User: The target is a thioesterase domain-containing protein from Hydrocarboniphaga effusa.

Target sequence: MQPHPIGTTLSVEALDAIIATSPFNVWLGQQVQSIGDDGIVVRVRWREEFVGAAATGHAHGGIFAALVNSCGCYAVAAKLGRTVPTVDLRCDFHRPGKPGDLLVAAHVVKLGRTLANVDVMIRDERGQHLASGRAVYLTQP

Starting nanobody, numbered sequentially along the chain: DVQLQESGGGLVQAGGSLRLSCAASGSISSFYQIGWWRQAPGKEREFVARINYYGGIRLADSVKGRFTISIDSAENTLALQMNRLKPEDTAVYYCFAARGQLYWGQGTQVTVSS

Structure prediction before any mutation:
């Protein structure tokens, strides 16, 4: 018999363990920093594979979109105790991502029986706003 | 598919030591996280220690300085060395691992008498 899952209200350690089940999200280098009432903060370790254009050394925009999707999902998972599939997402790019850790804040705008809406902000270590996004997740079991 | 089996639990006096082991049916190095959680009677399960994919170790504050987590590659086992045990360490200790999903062992009882 498997013990109960890590409960319906997740600690940082419990969410970190859920992230560790996903090879892609492990590859993204995500470390949960905090879980609040309606959101999470995740630190993302820089890796050379994030570079999109060798000439500039700047991050590929797809990395930001992946983080909107992933961290938005984990903000919902922190409240539900399970991950949820993505319905859609949008990512707006404001500044180039240069080498260095990223800070991703995901805020659950609405958690419904059918859908959840999440706003996501991505900043560098200096606090500069690199990207913002929103995502919608299917919460129906 | 992955099976985890704990051993090494038992009864020990306060101040004593125990070493828990966790054997896995597959390679321990293949997991993105492996570690220990514990559950005392009437309480929620709580985090104890883990080793992540990069080899980074995290210990709960309540056990820092007393517990050590390690992997024995030759034996393909995860270990938890527990020193200076206190009655509040009494719990069922579960090995856990993550890759694709979460895997849990059956648990091993640790009882620390005063």
């Amino acid at each position: 018999m498997q013990p109960h899952p890590i409960g319906t209200t997740l600690s940082v350690e419990a969410l970190d363990a859920i992230i560790a089940t996903s090879p892609f999200n492990v590859w993204l280098g995500q470390q949960v920093q905090s879980i609040g009432d309606d959101g999470i903060v995740v630190r993302v370790r820089w890796r050379e594979e994030f570079v999109g254009a060798a000439a500039t050394g700047h991050a590929h925009g797809g990395i930001f979109a992946a983080l909107v999707n992933s961290c938005g999902c984990y903000a919902v998972a922190a409240k539900l105790g399970r991950t949820v599939p993505t319905v859609d997402l949008r990512c707006d790019f404001h500044r180039p991502g240069k080498p260095g850790d990223l800070l991703v804040a995901a805020h659950v705008v609405k958690l419904g029986r059918t859908l959840a809406n999440v706003d996501v902000m991505i900043r560098d270590e200096r606090g500069q706003h690199l990207a913002s996004g929103r995502a919608v997740y299917l919460t129906q079991p | 598919d992955v099976q985890l089996q704990e051993s090494g639990g038992g009864l020990v006096q306060a101040g004593g030591s125990l070493r828990l082991s966790c054997a896995a049916s597959g390679s321990i190095s293949s997991f993105y996280q492996i570690g220990w959680w514990r559950q005392a009677p009437g309480k929620e399960r709580e985090f104890v220690a883990r080793i992540n994919y990069y080899g980074g170790i995290r210990l709960a504050d309540s056990v820092k300085g007393r517990f050590t987590i390690s992997i024995d590659s030759a034996e393909n086992t995860l270990a938890l060395q527990m020193n200076r045990l206190k009655p509040e360490d009494t719990a069922v200790y579960y090995c856990f691992a993550a890759r694709g999903q979460l895997y849990w062992g059956q648990g091993t009882q640790v009882t620390v008498s005063s």

Model: All structures and binding outcomes here are computed predictions, and none comes from an assay.

User: What does Gln33→Arg do in the nanobody's CDR1?

Model: This candidate is expected to be a much weaker binder than the starting design, our baseline. Gln33 hydrogen-bonds to the target's Asp16 and rests against Ala17 and Ala20. With arginine, no reliable pose emerges. Its charge could suit Asp16, but it may be too long to fit against this helix.

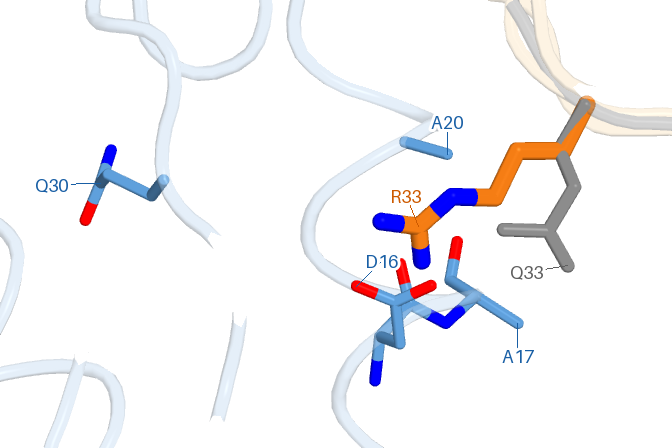
Gln33→Arg laid onto the baseline pose near target Asp16, Ala17, Ala20 and Gln30, with the old side chain gray, the new one orange and target residues blue. The close-ups each come from a single predicted structure, whose polar contacts are dashed; some don't hold up in repeat predictions, and the text doesn't count them.

User: What about Ala98→Leu in CDR3?

Model: A much weaker binder is expected. Ala98 sets its methyl group against the target's Ala20 and Thr21, whereas the leucine version cannot be placed with confidence. The extra bulk probably holds the surfaces apart.

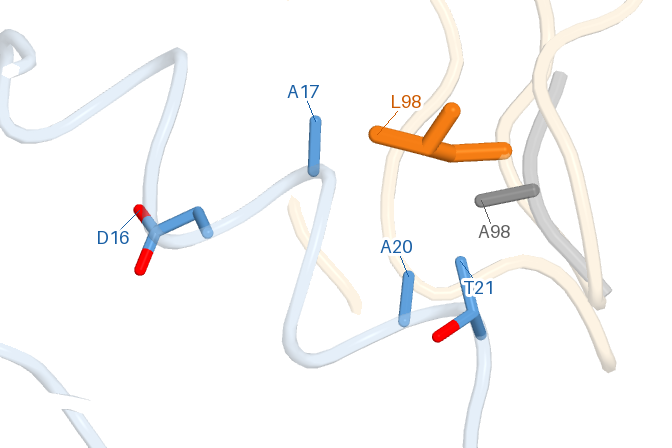
Ala98→Leu with target Asp16, Ala17, Ala20 and Thr21.

User: And Gln33→Trp?

Model: It is expected to bind far more weakly than the baseline. The binding pose becomes uncertain, plausibly because a large, rigid indole can neither fit against the target's Ala17 and Ala20 nor reproduce glutamine's hydrogen bond to Asp16.

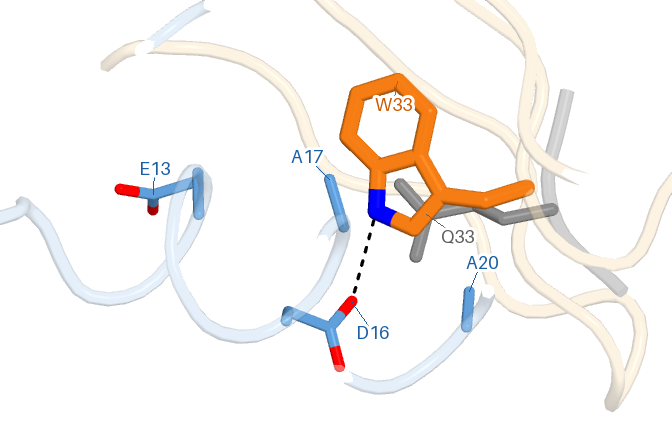
Gln33→Trp with target Glu13, Asp16, Ala17 and Ala20.

User: How does Gln33→Leu fare?

Model: This one is expected to be a weaker binder. Leucine keeps the packing on the target's Ala17 and Ala20 but cannot hydrogen-bond to Asp16. Elsewhere, binder Tyr54 gains contact with target Arg45, while binder Ala98 loses contact with Thr21. A side chain near glutamine's size seems to fit, but the polar tip apparently matters too.

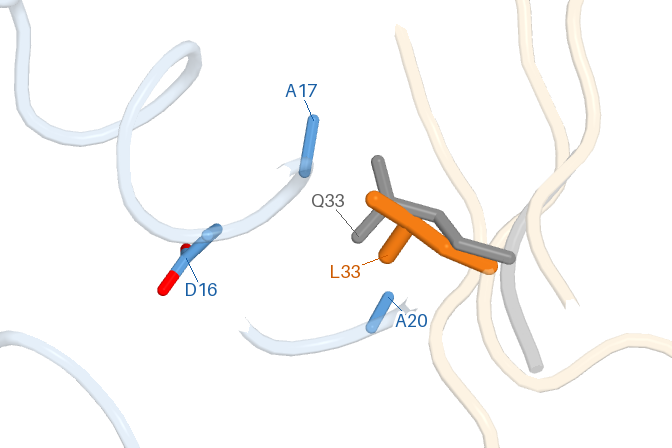
Gln33→Leu with target Asp16, Ala17 and Ala20.

User: What happens with Tyr54→Lys in CDR2?

Model: Expected binding is about the same, so the baseline stays. Tyr54 only grazes the target's Val26, Gly29 and Arg47, and lysine finds no lasting partner. In this design, the position seems to contribute little.

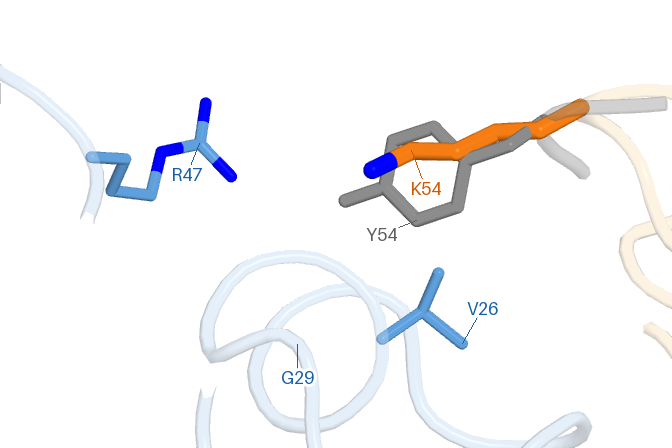
Tyr54→Lys with target Val26, Gly29 and Arg47.

User: And Tyr32→Asp in CDR1?

Model: The candidate is expected to be a far weaker binder. Tyr32 covers a nonpolar target patch made of Ala20, Pro23 and Val26, and with aspartate there is no dependable pose. A short, charged side chain would cover little of that patch and be costly to bury there.

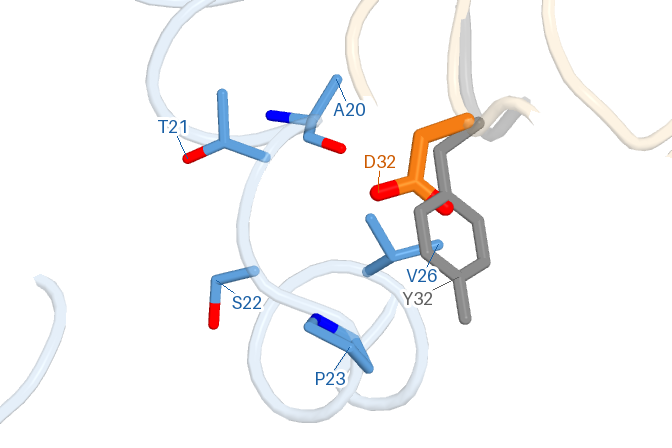
Tyr32→Asp laid onto the baseline pose near target Ala20, Thr21, Ser22, Pro23 and Val26.

User: What does Arg50→Met do in CDR2?

Model: It is expected to make a much weaker binder. Arg50 forms a salt bridge with the target's Asp16, and the methionine candidate has no convincing placement. Methionine is long and flexible but neutral, which suggests that this acidic spot needs a positive partner.

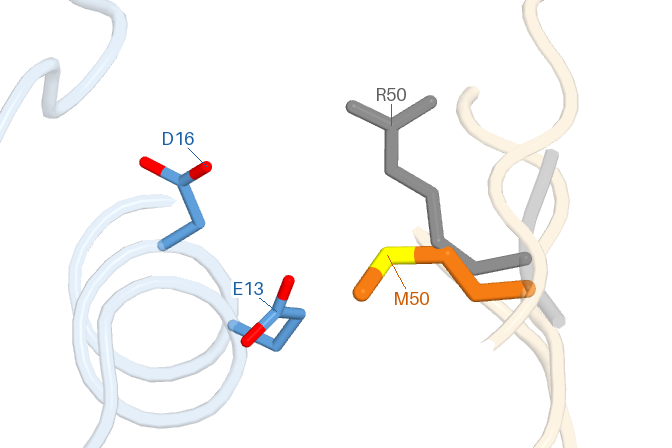
Arg50→Met with target Glu13 and Asp16.

User: How about Arg58→Ile, also in CDR2?

Model: A weaker binder is expected here. Arg58 lies against the target's Glu13 and forms a salt bridge with it, while isoleucine makes no persistent contact with the target. It likely lacks both the reach and the charge for that role.

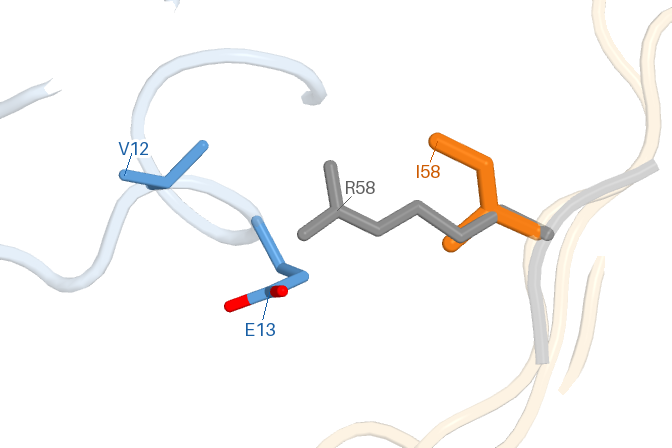
Arg58→Ile with target Val12 and Glu13.

User: And Gln101→Gly in CDR3?

Model: This candidate is expected to be a weaker binder than the baseline. Glutamine and glycine both merely brush the target's Thr21, so the contacts do not explain the drop. Glycine might make the loop too flexible.

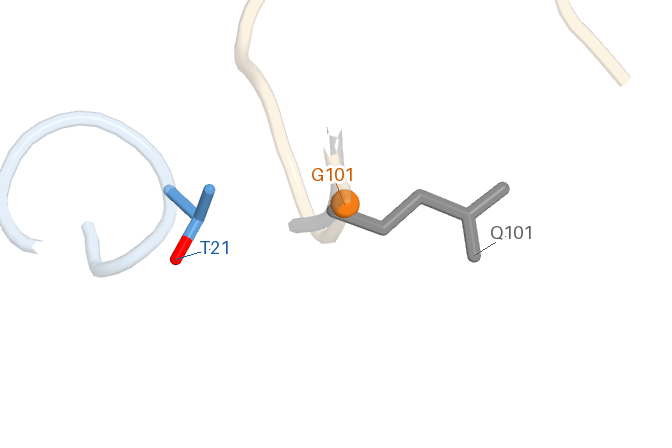
Gln101→Gly with target Thr21.

User: What comes of Gln33→Phe?

Model: Much weaker binding is expected. Glutamine's hydrogen bond to the target's Asp16 is impossible for phenylalanine, and no trustworthy pose is found. Since leucine also lacks that bond yet keeps a pose, the added penalty probably comes from bulk near Ala17 and Ala20, as with arginine and tryptophan.

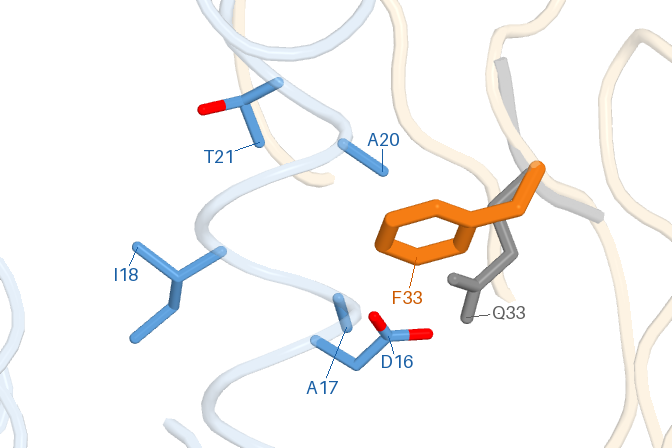
Gln33→Phe laid onto the baseline pose near target Asp16, Ala17, Ile18, Ala20 and Thr21.

User: What about Ala98→Ile?

Model: It is expected to be a far weaker binder. Alanine's close fit on the target's Ala20 and Thr21 gives way to an uncertain pose. Isoleucine branches right beside the backbone and, like leucine, probably needs more room than there is.

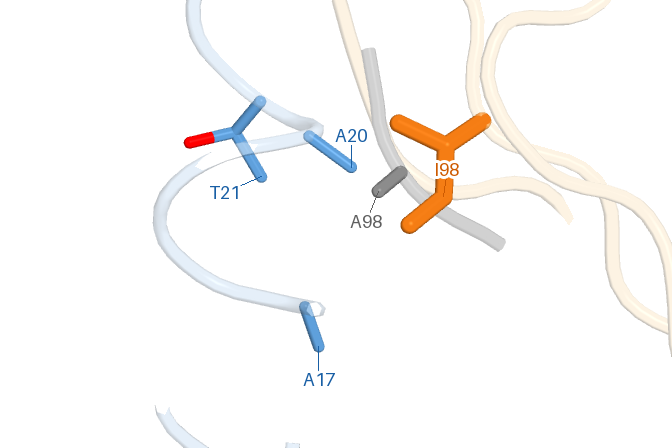
Ala98→Ile with target Ala17, Ala20 and Thr21.

User: And Ala98→Ser?

Model: This too is expected to be a much weaker binder, again without a reliable pose. Serine is only slightly larger than alanine, so size alone is an unlikely explanation. Its hydroxyl may be poorly accommodated against the target's Ala20 and Thr21, suggesting a site that needs something both small and nonpolar.

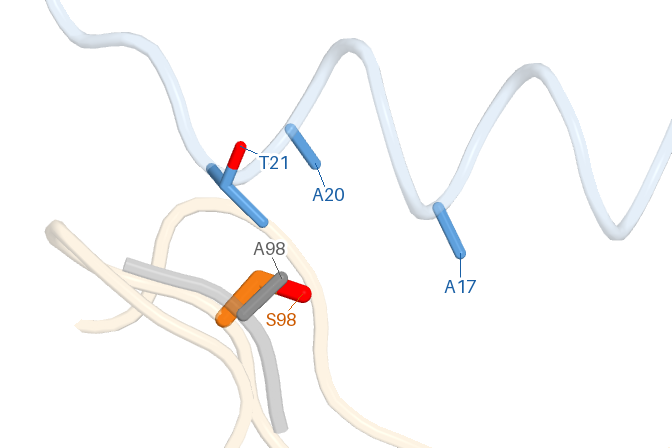
Ala98→Ser with target Ala17, Ala20 and Thr21.

User: How does Gly100→Tyr fare in CDR3?

Model: The candidate is expected to be a stronger binder and becomes the baseline. Gly100 makes a backbone-to-backbone hydrogen bond with the target's Thr21. Tyrosine keeps it and also rests against Pro23. Aromatic rings pair well with proline, so this added packing is the likely source of the gain.

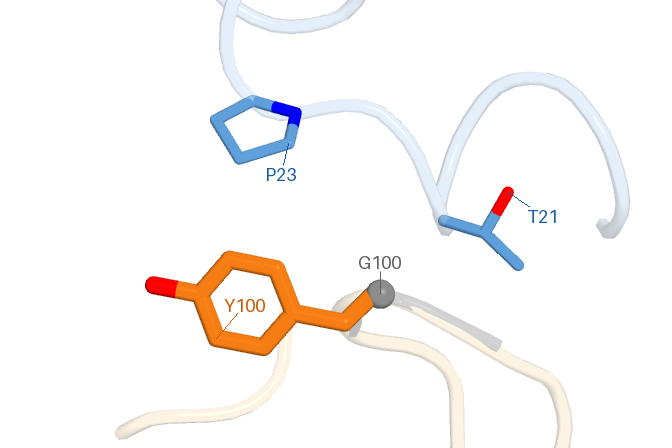
Gly100→Tyr with target Thr21 and Pro23.

User: With Tyr100 in place, what does Arg50→Lys do?

Model: It is expected to give a weaker binder than the new baseline. Arginine pairs with the target's Asp16, while lysine forms salt bridges with both Asp16 and Glu13, so the contacts alone do not account for the loss. Keeping the charge seems to help, given methionine's larger drop, but arginine's flat guanidinium group may grip Asp16 better.

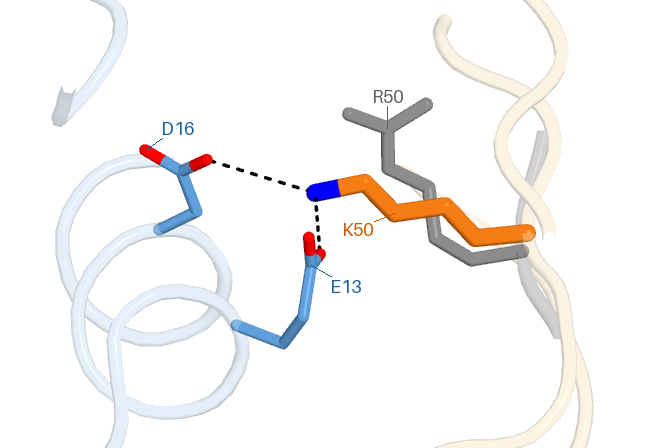
Arg50→Lys with target Glu13 and Asp16.

User: And Tyr53→Ile in CDR2?

Model: This is expected to be a comparable binder, and the baseline keeps Tyr53. Tyrosine leans on the target's Val26, which isoleucine only skims. That packing appears to matter little.

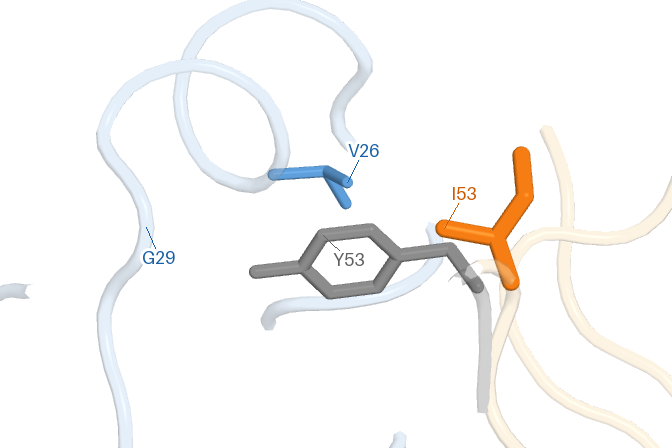
Tyr53→Ile with target Val26 and Gly29.

User: What about Phe96→Leu, at the base of CDR3?

Model: A stronger binder is expected, and Leu96 joins Tyr100 in the baseline. Both phenylalanine and leucine make only glancing contact with the target's Ala17, but binder Tyr54 gains a hydrogen bond to the backbone of target Val26. The smaller side chain may let the nanobody settle differently, though the local contacts do not show how.

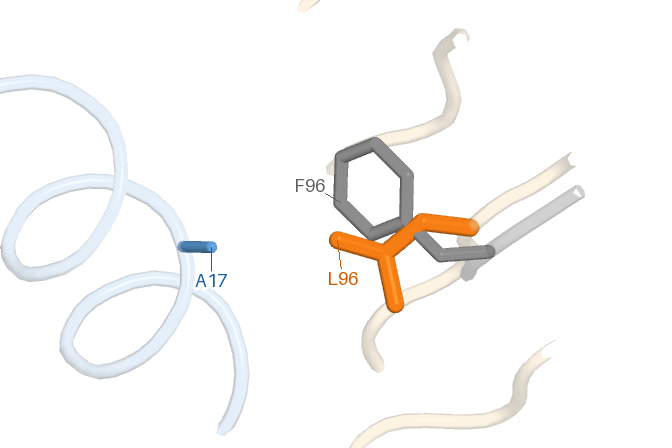
Phe96→Leu with target Ala17.

User: And Arg58→Tyr?

Model: This candidate is expected to be a much weaker binder, so the baseline stands. Tyrosine cannot keep arginine's salt bridge to the target's Glu13, and the pose becomes unreliable. Isoleucine also removes the charge, at a smaller cost on an earlier baseline, so the rigid ring may be an additional problem.

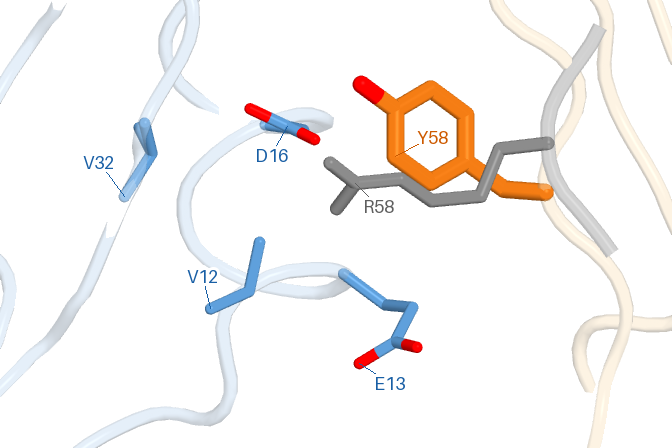
Arg58→Tyr with target Val12, Glu13, Asp16 and Val32.

User: Which design comes out best overall?

Model: The one carrying Gly100→Tyr + Phe96→Leu. It is expected to be a much stronger binder than the starting nanobody, although its predicted interface is only moderately confident.

Final sequence: DVQLQESGGGLVQAGGSLRLSCAASGSISSFYQIGWWRQAPGKEREFVARINYYGGIRLADSVKGRFTISIDSAENTLALQMNRLKPEDTAVYYCLAARYQLYWGQGTQVTVSS

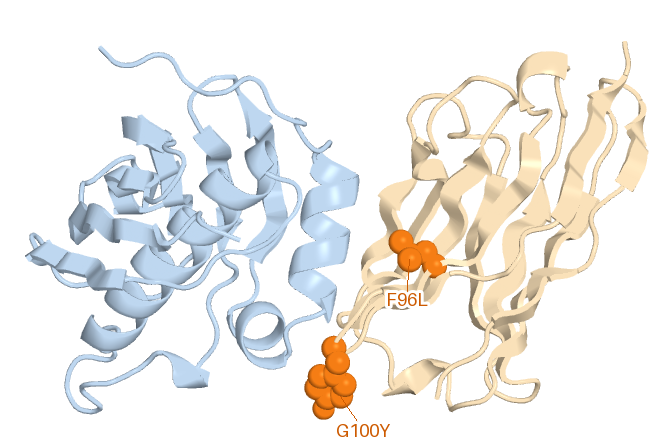
The whole final complex, with the target pale blue, the binder pale orange and side chains that differ from the start as orange spheres.

User: What does this target want from a binder?

Model: The predictions favor a binder that matches an acidic stretch of helix and the mostly nonpolar surface beside it. For the target's Glu13 and Asp16, they favor binder Arg58 and Arg50 respectively, with Gln33 adding a hydrogen bond to Asp16. Around the target's Ala17, Ala20 and Thr21, space appears tight, favoring glutamine at binder position 33 and alanine at 98.

Toward the target's Pro23, they favor aromatic rings: Tyr32 covers it along with Ala20 and Val26, and Tyr100 adds packing while keeping its backbone bond to Thr21. Leucine is preferred over phenylalanine at 96, perhaps indirectly. Binder Trp37 and Phe47 lie against target Glu13, and Leu102 against Ala17 and Thr21, but none of these is tested. Positions 53 and 54 each tolerate the replacement tried, though Tyr54 may matter more in the final design, where it bonds to the Val26 backbone and rests on Arg45.

The predictions argue against neutral residues at 50 or 58, even lysine at 50, bulk or loss of the amide at 33, larger or polar side chains at 98, aspartate at 32 and glycine at 101.